# Editing a minibinder against a Sphingomonas DUF4232 protein

The target is a DUF4232 domain-containing protein from Sphingomonas, and the sequence shown may be one domain of it.

Target sequence: MLLLLAAAASAAVPTCPARALTVATDARDGDFNGMSHSGTYLVIRNIGRRTCSVPGLPVVTFRRGAKALPAKRRPPVGMHPGPVIVPVRLAPGGQVATGLRWVSGPVYDRSRCWDATRVGVTIADRTLFAPASAHLCGPVGGAVAFDQPPLTPFR

Starting binder sequence: SKMEEILEILKPLLPFMTDEELKELHKKTKELMKKVSGKKGQKLWSFINKIEDELWYQRTYGNQ

This is the structural model for those sequences.
């Protein structure tokens, strides 16, 4: 009885409706700045009155005006284990973020670069946009990629 | 070159280095970049890229 009630309560948290969410970028005074990389937090806040959930790894897109850029999320590389991806809860007024990172320096023999003016995240079949200034580079003949860890609480 | 051989040896070792070792390697690589140009400079830029990826990865996923 008690275990069934606890499981039902956990499973009853609905996906946040898009109208209950805002998104913004927050670079935390240059926390992402390196010689070869740039980045920003993409912050999602629940401005609604109810606790709801969002996917742990929502689809993110970079845009120049209305045009989607061909940048793709890369999975974690190297010998480290990959991330655990679970939905995250957002209490009213709560926020979560992902630290987006991309190559912006001249690290390839030949580079192809794109300048994004917006970043979007898709939740509940709607894409929410925030202003951004992102110079994303990849090798000529290869993909332009960005890193996106799962959403975590953001303060 | 000897520099390029050293860089190729170090690349697979980066995931096993500590945060402090990676930061020191980053600093030394930046200093070397001031002294070279052309193809050697490009190799150092590629190496900077790998160091910064590892620092970010360890900070982001290292306590999982």
């Amino acid at each position: 009885m008690l275990l069934l009630l606890a499981a039902a309560a956990s499973a009853a948290v609905p996906t946040c409706p898009a109208r209950a969410l805002t998104v913004a970028t927050d670079a935390r005074d240059g926390d992402f700045n390196g010689m070869s990389h740039s980045g920003t937090y993409l912050v999602i806040r629940n401005i609604g009155r109810r606790t709801c959930s969002v996917p742990g790894l929502p689809v993110v897109t970079f845009r120049r005006g209305a045009k989607a850029l061909p940048a793709k999320r890369r999975p974690p590389v190297g010998m480290h284990p990959g991330p655990v991806i679970v939905p995250v809860r957002l209490a009213p007024g709560g926020q979560v973020a992902t630290g987006l990172r991309w190559v912006s320096g001249p690290v390839y023999d030949r580079s192809r670069c794109w300048d994004a003016t917006r970043v979007g995240v898709t939740i509940a079949d709607r894409t929410l946009f925030a202003p951004a200034s992102a110079h994303l580079c990849g090798p000529v003949g290869g993909a332009v990629a960005f890193d996106q860890p799962p959403l975590t609480p953001f303060r | 070159s000897k520099m390029e051989e050293i860089l190729e040896i170090l690349k697979p070792l980066l995931p096993f280095m500590t945060d402090e070792e990676l930061k020191e390697l980053h600093k030394k690589t930046k200093e070397l970049m001031k002294k070279v140009s052309g193809k050697k400079g490009q190799k150092l830029w590629s190496f900077i890229n790998k160091i910064e990826d590892e620092l970010w990865y360890q900070r982001t996923y290292g306590n999982q």

All structures and binding effects described here are computed predictions, not measurements.

## F16H, W45Q, D53A and Q58I

With F16H, W45Q, D53A and Q58I, predicted binding comes out far weaker than for the starting design, which is retained. The variant has no reliable bound structure. In the starting binder, W45 rests on target M35, S36, P106 and V107, while D53 hydrogen-bonds to target H37 and forms salt bridges with R74 and R101. Binder F16 and Q58 make no lasting contact, so positions 45 and 53 are the likelier causes.

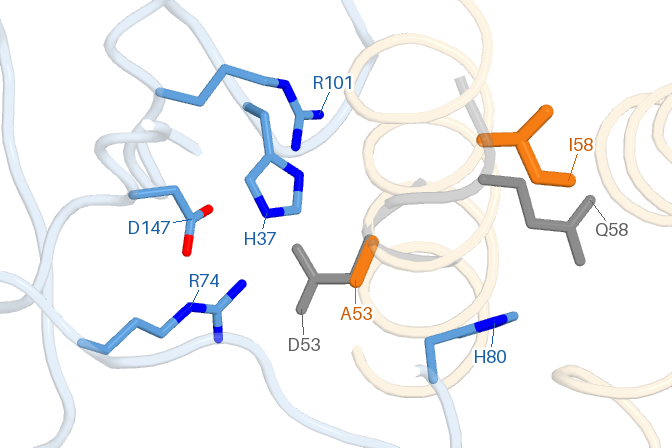
D53A and Q58I, laid onto the earlier design's pose near target H37, R74, H80, R101 and D147, with old side chains gray, new ones orange and target residues blue. Each close-up shows one of several predicted models, with close polar atoms joined by dashes; the text goes by what most predictions agree on, which may be fewer bonds.

## K30G

Following K30G, the modelled complex is more stable, and this variant becomes the best design so far. K30, in the binder's second helix, lies against target M35, which the glycine only grazes. In the third helix, binder E52 gains packing on target H37 and binder Y57 on target V77. Removing the lysine may let that helix settle more closely.

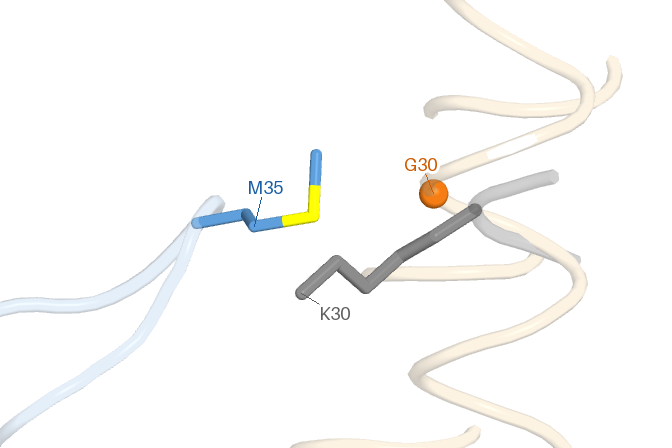
K30G beside target M35.

## W45L

The sequence containing W45L is predicted to bind about as tightly as the best design so far, and is not kept. Leucine covers the same target residues as tryptophan (M35, S36, P106 and V107), suggesting that this largely nonpolar patch does not need an aromatic ring. Binder K43 gains a salt bridge to target D109, while binder M33 loses its packing on target M35.

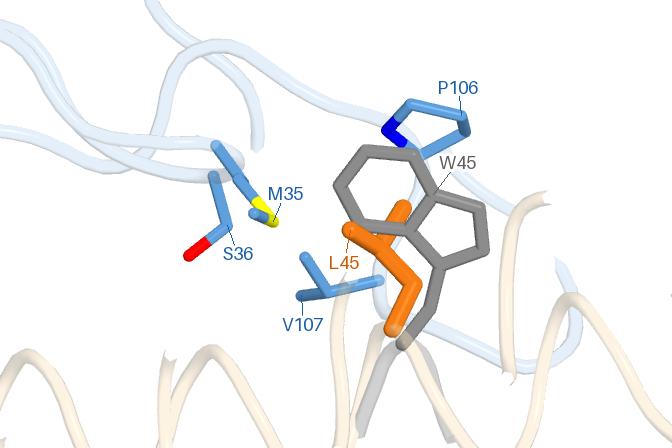
W45L with target M35, S36, P106 and V107.

## K28F, W45R, N49A and Y57R

The variant with K28F, W45R, N49A and Y57R is expected to bind worse than the best design so far, and is dropped. Binder R45 hydrogen-bonds to target S36 and P106 but no longer packs on M35 or S36. Binder A49 keeps the asparagine's contact with target V107 and loses those with H37. Binder R57 only brushes target V77, where tyrosine covers both P76 and V77, and position 28 stays off the interface. Reduced nonpolar packing may explain the decline, but no edit is isolated.

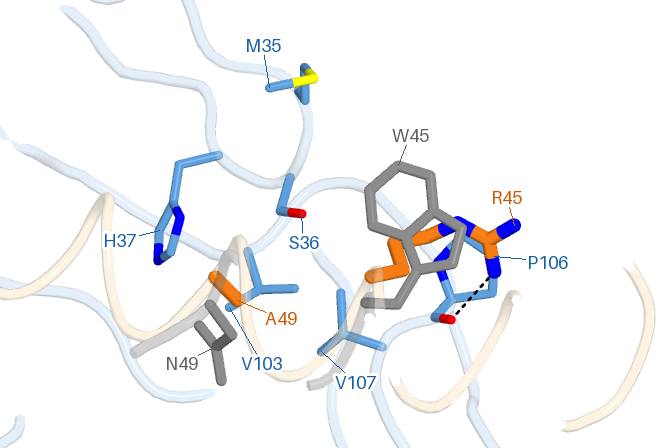
W45R and N49A with target M35, S36, H37, V103, P106 and V107.

## S46E, I48L, E52R and D53G

With S46E, I48L, E52R and D53G, the binder falls far short of the best design so far in the prediction, has no dependable pose, and is discarded. Binder E52 normally sits against the target's G34–H37 segment, hydrogen-bonding to the M35, S36 and H37 backbone and the S36 and H37 side chains. Arginine probably cannot reproduce this network, and G53 cannot form salt bridges. The other two edits alter smaller contacts, of binder I48 with target M35 and binder S46 with target V107.

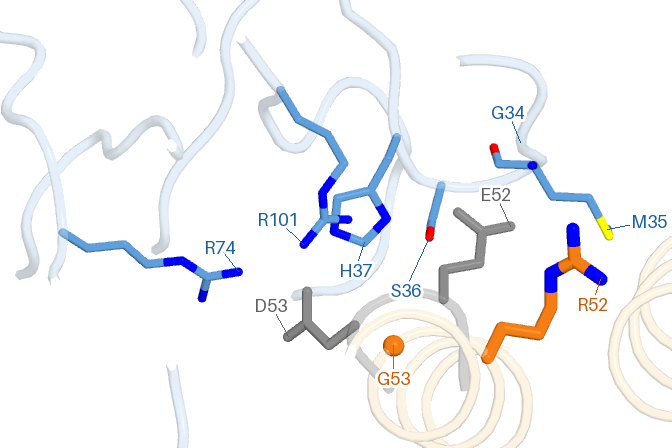
E52R and D53G, laid onto the earlier pose beside target G34–H37, R74 and R101.

## Y61M

With Y61M, predicted binding comes out weaker than for the best design so far, so tyrosine stays. Near the end of the binder's third helix, Y61 packs on target P76, P83 and P149, whereas methionine reaches only P149. Binder Y57 also leaves target P76 and V77 and hydrogen-bonds to H80. Proline rings stack well against aromatic faces, which probably makes tyrosine the better fit.

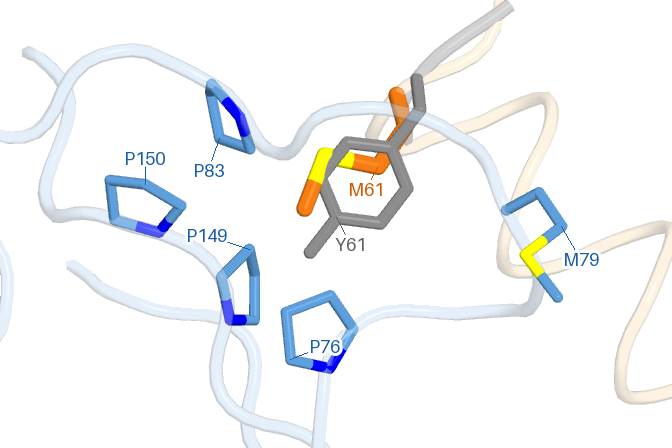
Y61M with target P76, M79, P83, P149 and P150.

## E52K

Following E52K, the complex is computed to be far less stable, with no reliable pose, and the edit is rejected. This single change shows how much depends on binder position 52. Glutamate's carboxylate can accept hydrogen bonds from the backbone of target M35, S36 and H37. Lysine's positively charged amine can only donate them, a likely mismatch for this site.

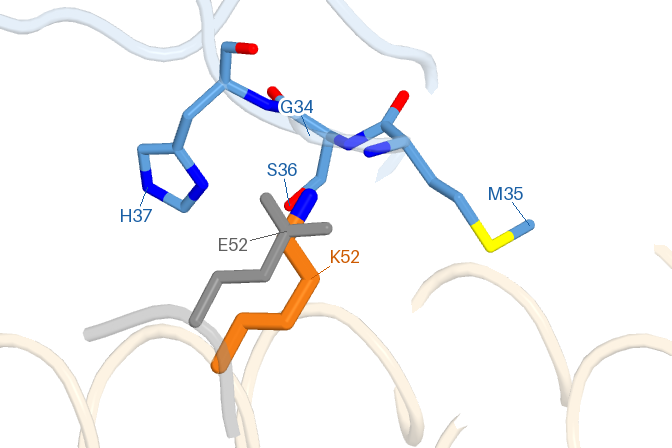
E52K, laid onto the earlier pose beside target G34, M35, S36 and H37.

## S46E and E52Y

The sequence containing S46E and E52Y is predicted to bind far more loosely than the best design so far, and is set aside. No bound arrangement can be assigned with confidence. Binder S46 only skims target V107, so the likelier cause is the bulky tyrosine replacing the carboxylate that holds the target's G34–H37 segment.

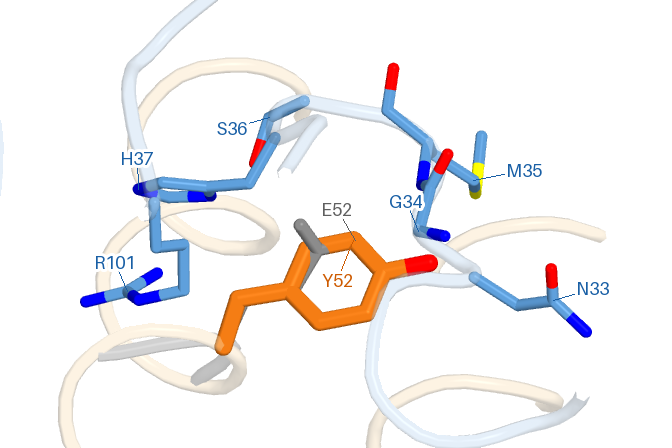
E52Y, laid onto the earlier pose beside target N33–H37 and R101.

## D53A and Q64I

The variant with D53A and Q64I is expected to bind far worse than the best design so far, and is not kept. Binder A53 makes only marginal contact with target R101, losing both salt bridges and the hydrogen bond to H37. Binder N49 also shifts its hydrogen bond from target H37 to S36. Terminal position 64 makes no steady contact either way, which points to D53A. The aspartate's pairing with two arginines apparently outweighs its proximity to the target's negative D147.

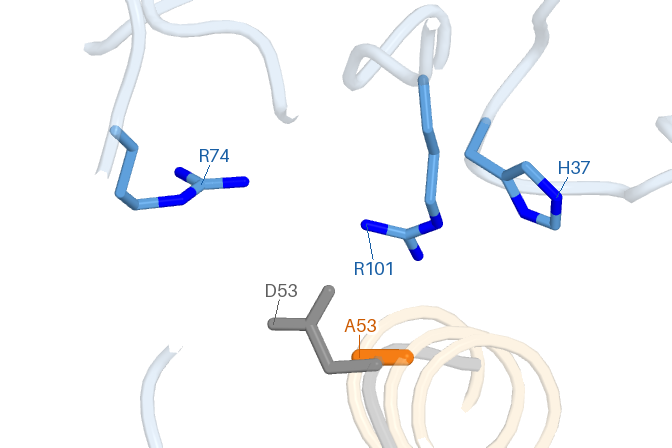
D53A with target H37, R74 and R101.

## N49A and Y57N

With N49A and Y57N, the binder is predicted to outperform the best design so far, and replaces it. Binder N57 exchanges tyrosine's packing on target P76 and V77 for a hydrogen bond to the V77 backbone, which suits a short amide facing a loop. Binder A49 gives up target H37 but still packs on V107, and the backbone of binder W45 gains a hydrogen bond to target S36. Binder Q42 loses some backbone hydrogen bonds to the target but gains packing on Y108. Neither edit is tested alone, so the credit belongs to the pair.

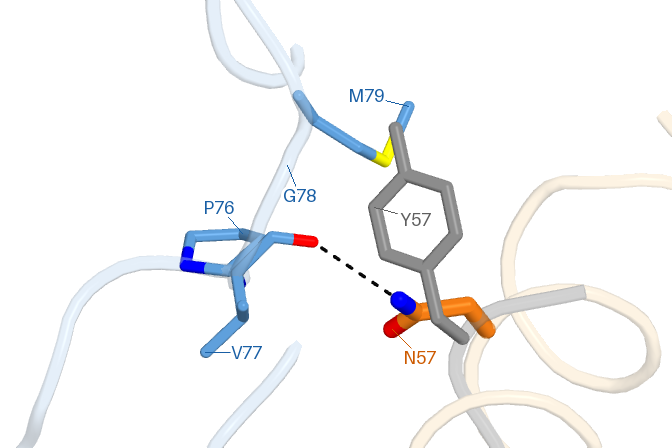
Y57N with target P76, V77, G78 and M79.

## L7F, E8K, D19T and W45L

With L7F, E8K, D19T and W45L, predicted binding comes out stronger, making this the best design so far. Binder L45 keeps tryptophan's contacts with target M35, S36, G105 and P106 and adds V107. Binder K43 gains a salt bridge to target D109, and the backbone of binder A49 hydrogen-bonds to target S36. The other three edits, in the first two helices, make no steady contact. W45L alone makes little difference in an earlier background, so the gain cannot be assigned to it.

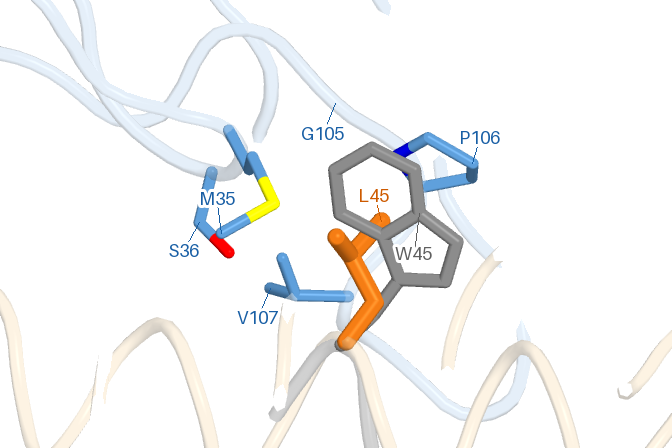
W45L with target M35, S36, G105, P106 and V107.

## K2I

Following K2I, the modelled complex is about equally stable, and the edit is not adopted. Position 2 lies at the start of the binder's first helix, where neither side chain engages the target.

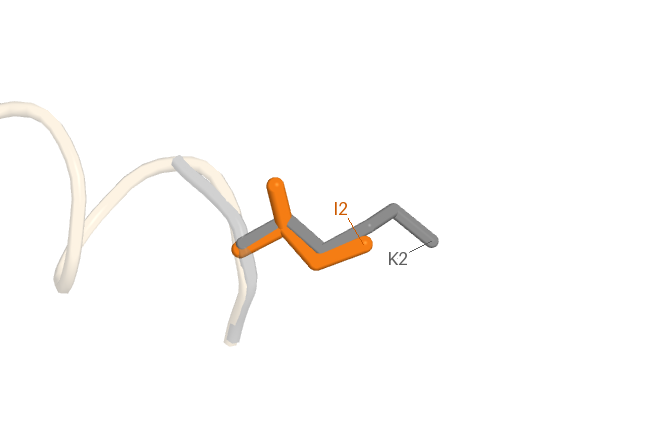
K2I, with no target residue close enough to be drawn.

## K28A

The sequence containing K28A is predicted to bind with essentially unchanged tightness, and is not carried forward. Neither residue at this position in the binder's second helix makes steady contact. Binder L45 loses its packing on target G105, at no evident cost.

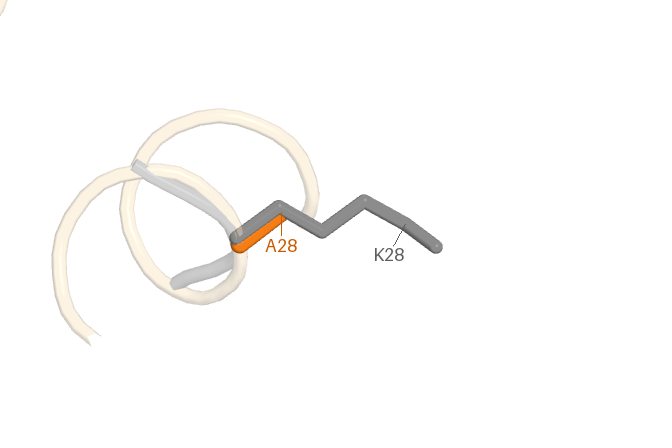
K28A, with no target residue near enough to be shown.

## P15Y, K43R, L45Y and E52Q

The variant with P15Y, K43R, L45Y and E52Q is expected to bind far worse than the best design so far, and is dropped. Binder Q52 hydrogen-bonds to target S36 and, through its backbone, R101, but loses glutamate's bonds to M35 and H37. Binder R43 lacks lysine's salt bridge to target D109, and binder Q42 loses contacts with target V107 and Y108. Binder Y45 still covers the leucine's patch, and binder Y15 newly packs on target M79 and H80. Losing the carboxylate is a plausible main cause, though it is not isolated here.

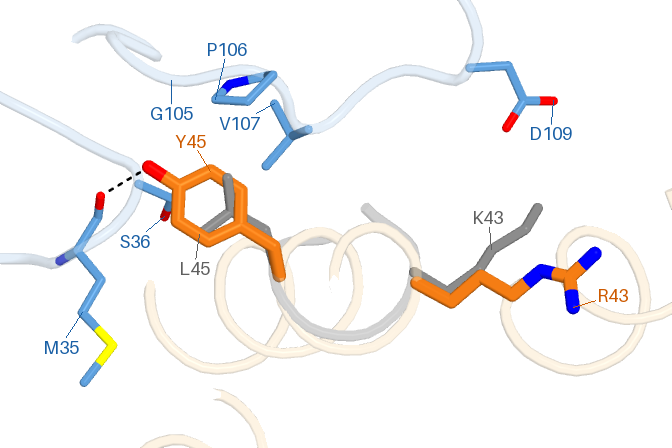
L45Y and K43R with target M35, S36, G105–V107 and D109.

## K28A and R59K

With K28A and R59K, the binder is predicted to perform like the best design so far, which stays in place. Binder R59 packs on target D31 and hydrogen-bonds to its backbone, whereas lysine forms a salt bridge with it. One polar contact appears to substitute for another, while position 28 remains off the interface.

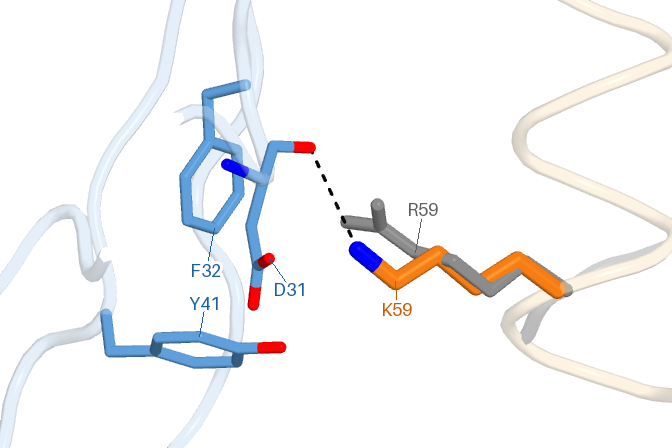
R59K with target D31, F32 and Y41.

## E52Y

With E52Y alone, predicted binding comes out far weaker than for the best design so far, and glutamate is retained. There is again no trustworthy pose, so tyrosine has this effect without S46E. Its ring probably fits poorly against target G34–H37, and its hydroxyl is unlikely to replace a carboxylate's hydrogen bonds.

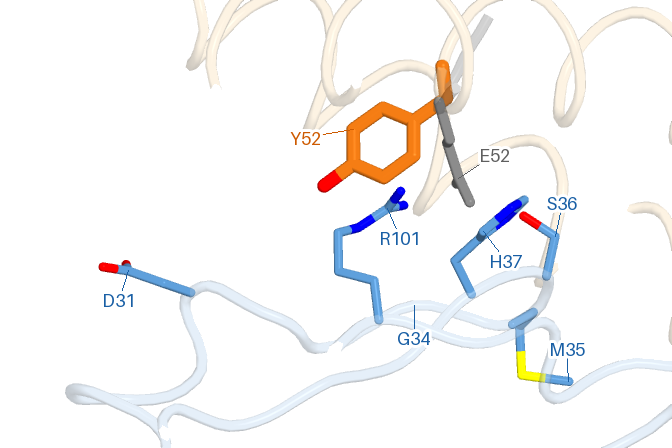
E52Y, laid onto the earlier pose beside target D31, G34–H37 and R101.

## L44A and R59K

Following L44A and R59K, the computed complex is about equally stable, and neither edit is kept. Binder position 44 has no steady contact before or after. This time binder K59 only grazes target D31 and Y41, suggesting that the D31 contact contributes little. Binder L45 and A49 lose their backbone hydrogen bonds to target S36, while binder E52 gains a bond to it.

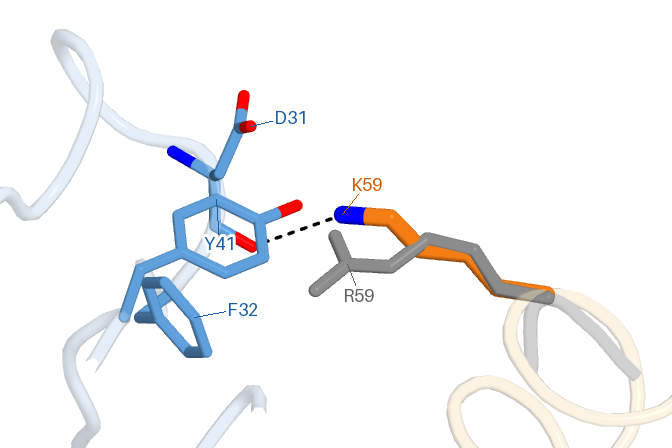
R59K near target D31, F32 and Y41.

## P15I

The sequence containing P15I is predicted to bind about as tightly as the best design so far, and is not adopted. Neither proline nor isoleucine at this site in the binder's first helix makes lasting contact with the target.

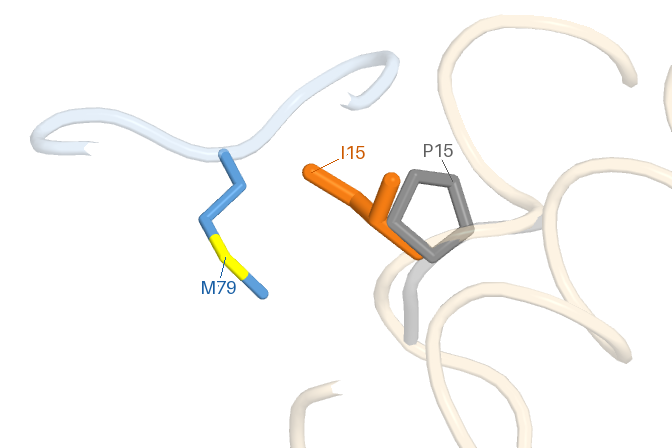
P15I near target M79.

## Final design and target preferences

The best design overall carries L7F, E8K, D19T, K30G, W45L, N49A and Y57N. It is predicted to bind far better than the starting design, with a confidently modelled interface.

Final binder sequence: SKMEEIFKILKPLLPFMTTEELKELHKKTGELMKKVSGKKGQKLLSFIAKIEDELWNQRTYGNQ

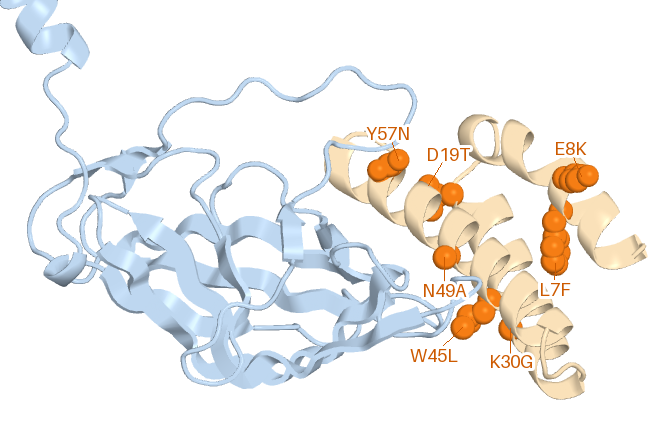
The final complex, with the target pale blue, the binder pale orange and side chains that differ from the start as orange spheres.

The predictions favor an interface carried by the binder's third helix, centered on two acidic residues. Binder E52 accepts hydrogen bonds from the target's M35–H37 loop and strand edge, and every variant replacing it fares far worse. Binder D53 pairs with target R74, R101 and H37. Variants lacking it also fare far worse, although all carry other edits.

On either side, the models favor packing. Leucine or tryptophan at binder position 45 covers target M35, P106 and V107, and tyrosine at 61 spans target P76, P83 and P149. Binder Q42, I48, W56 and T60 also make contact, but their preferences are not isolated. Glycine is favored over lysine at binder position 30, as is alanine at 49 together with asparagine at 57, which bonds to the target V77 backbone. Binder positions 2, 15, 28, 44 and 59 tolerate at least some change.

The predictions argue against basic, aromatic or probably even amide replacements for binder E52, against removing the charge of D53, and against exchanging the ring of Y61 for methionine.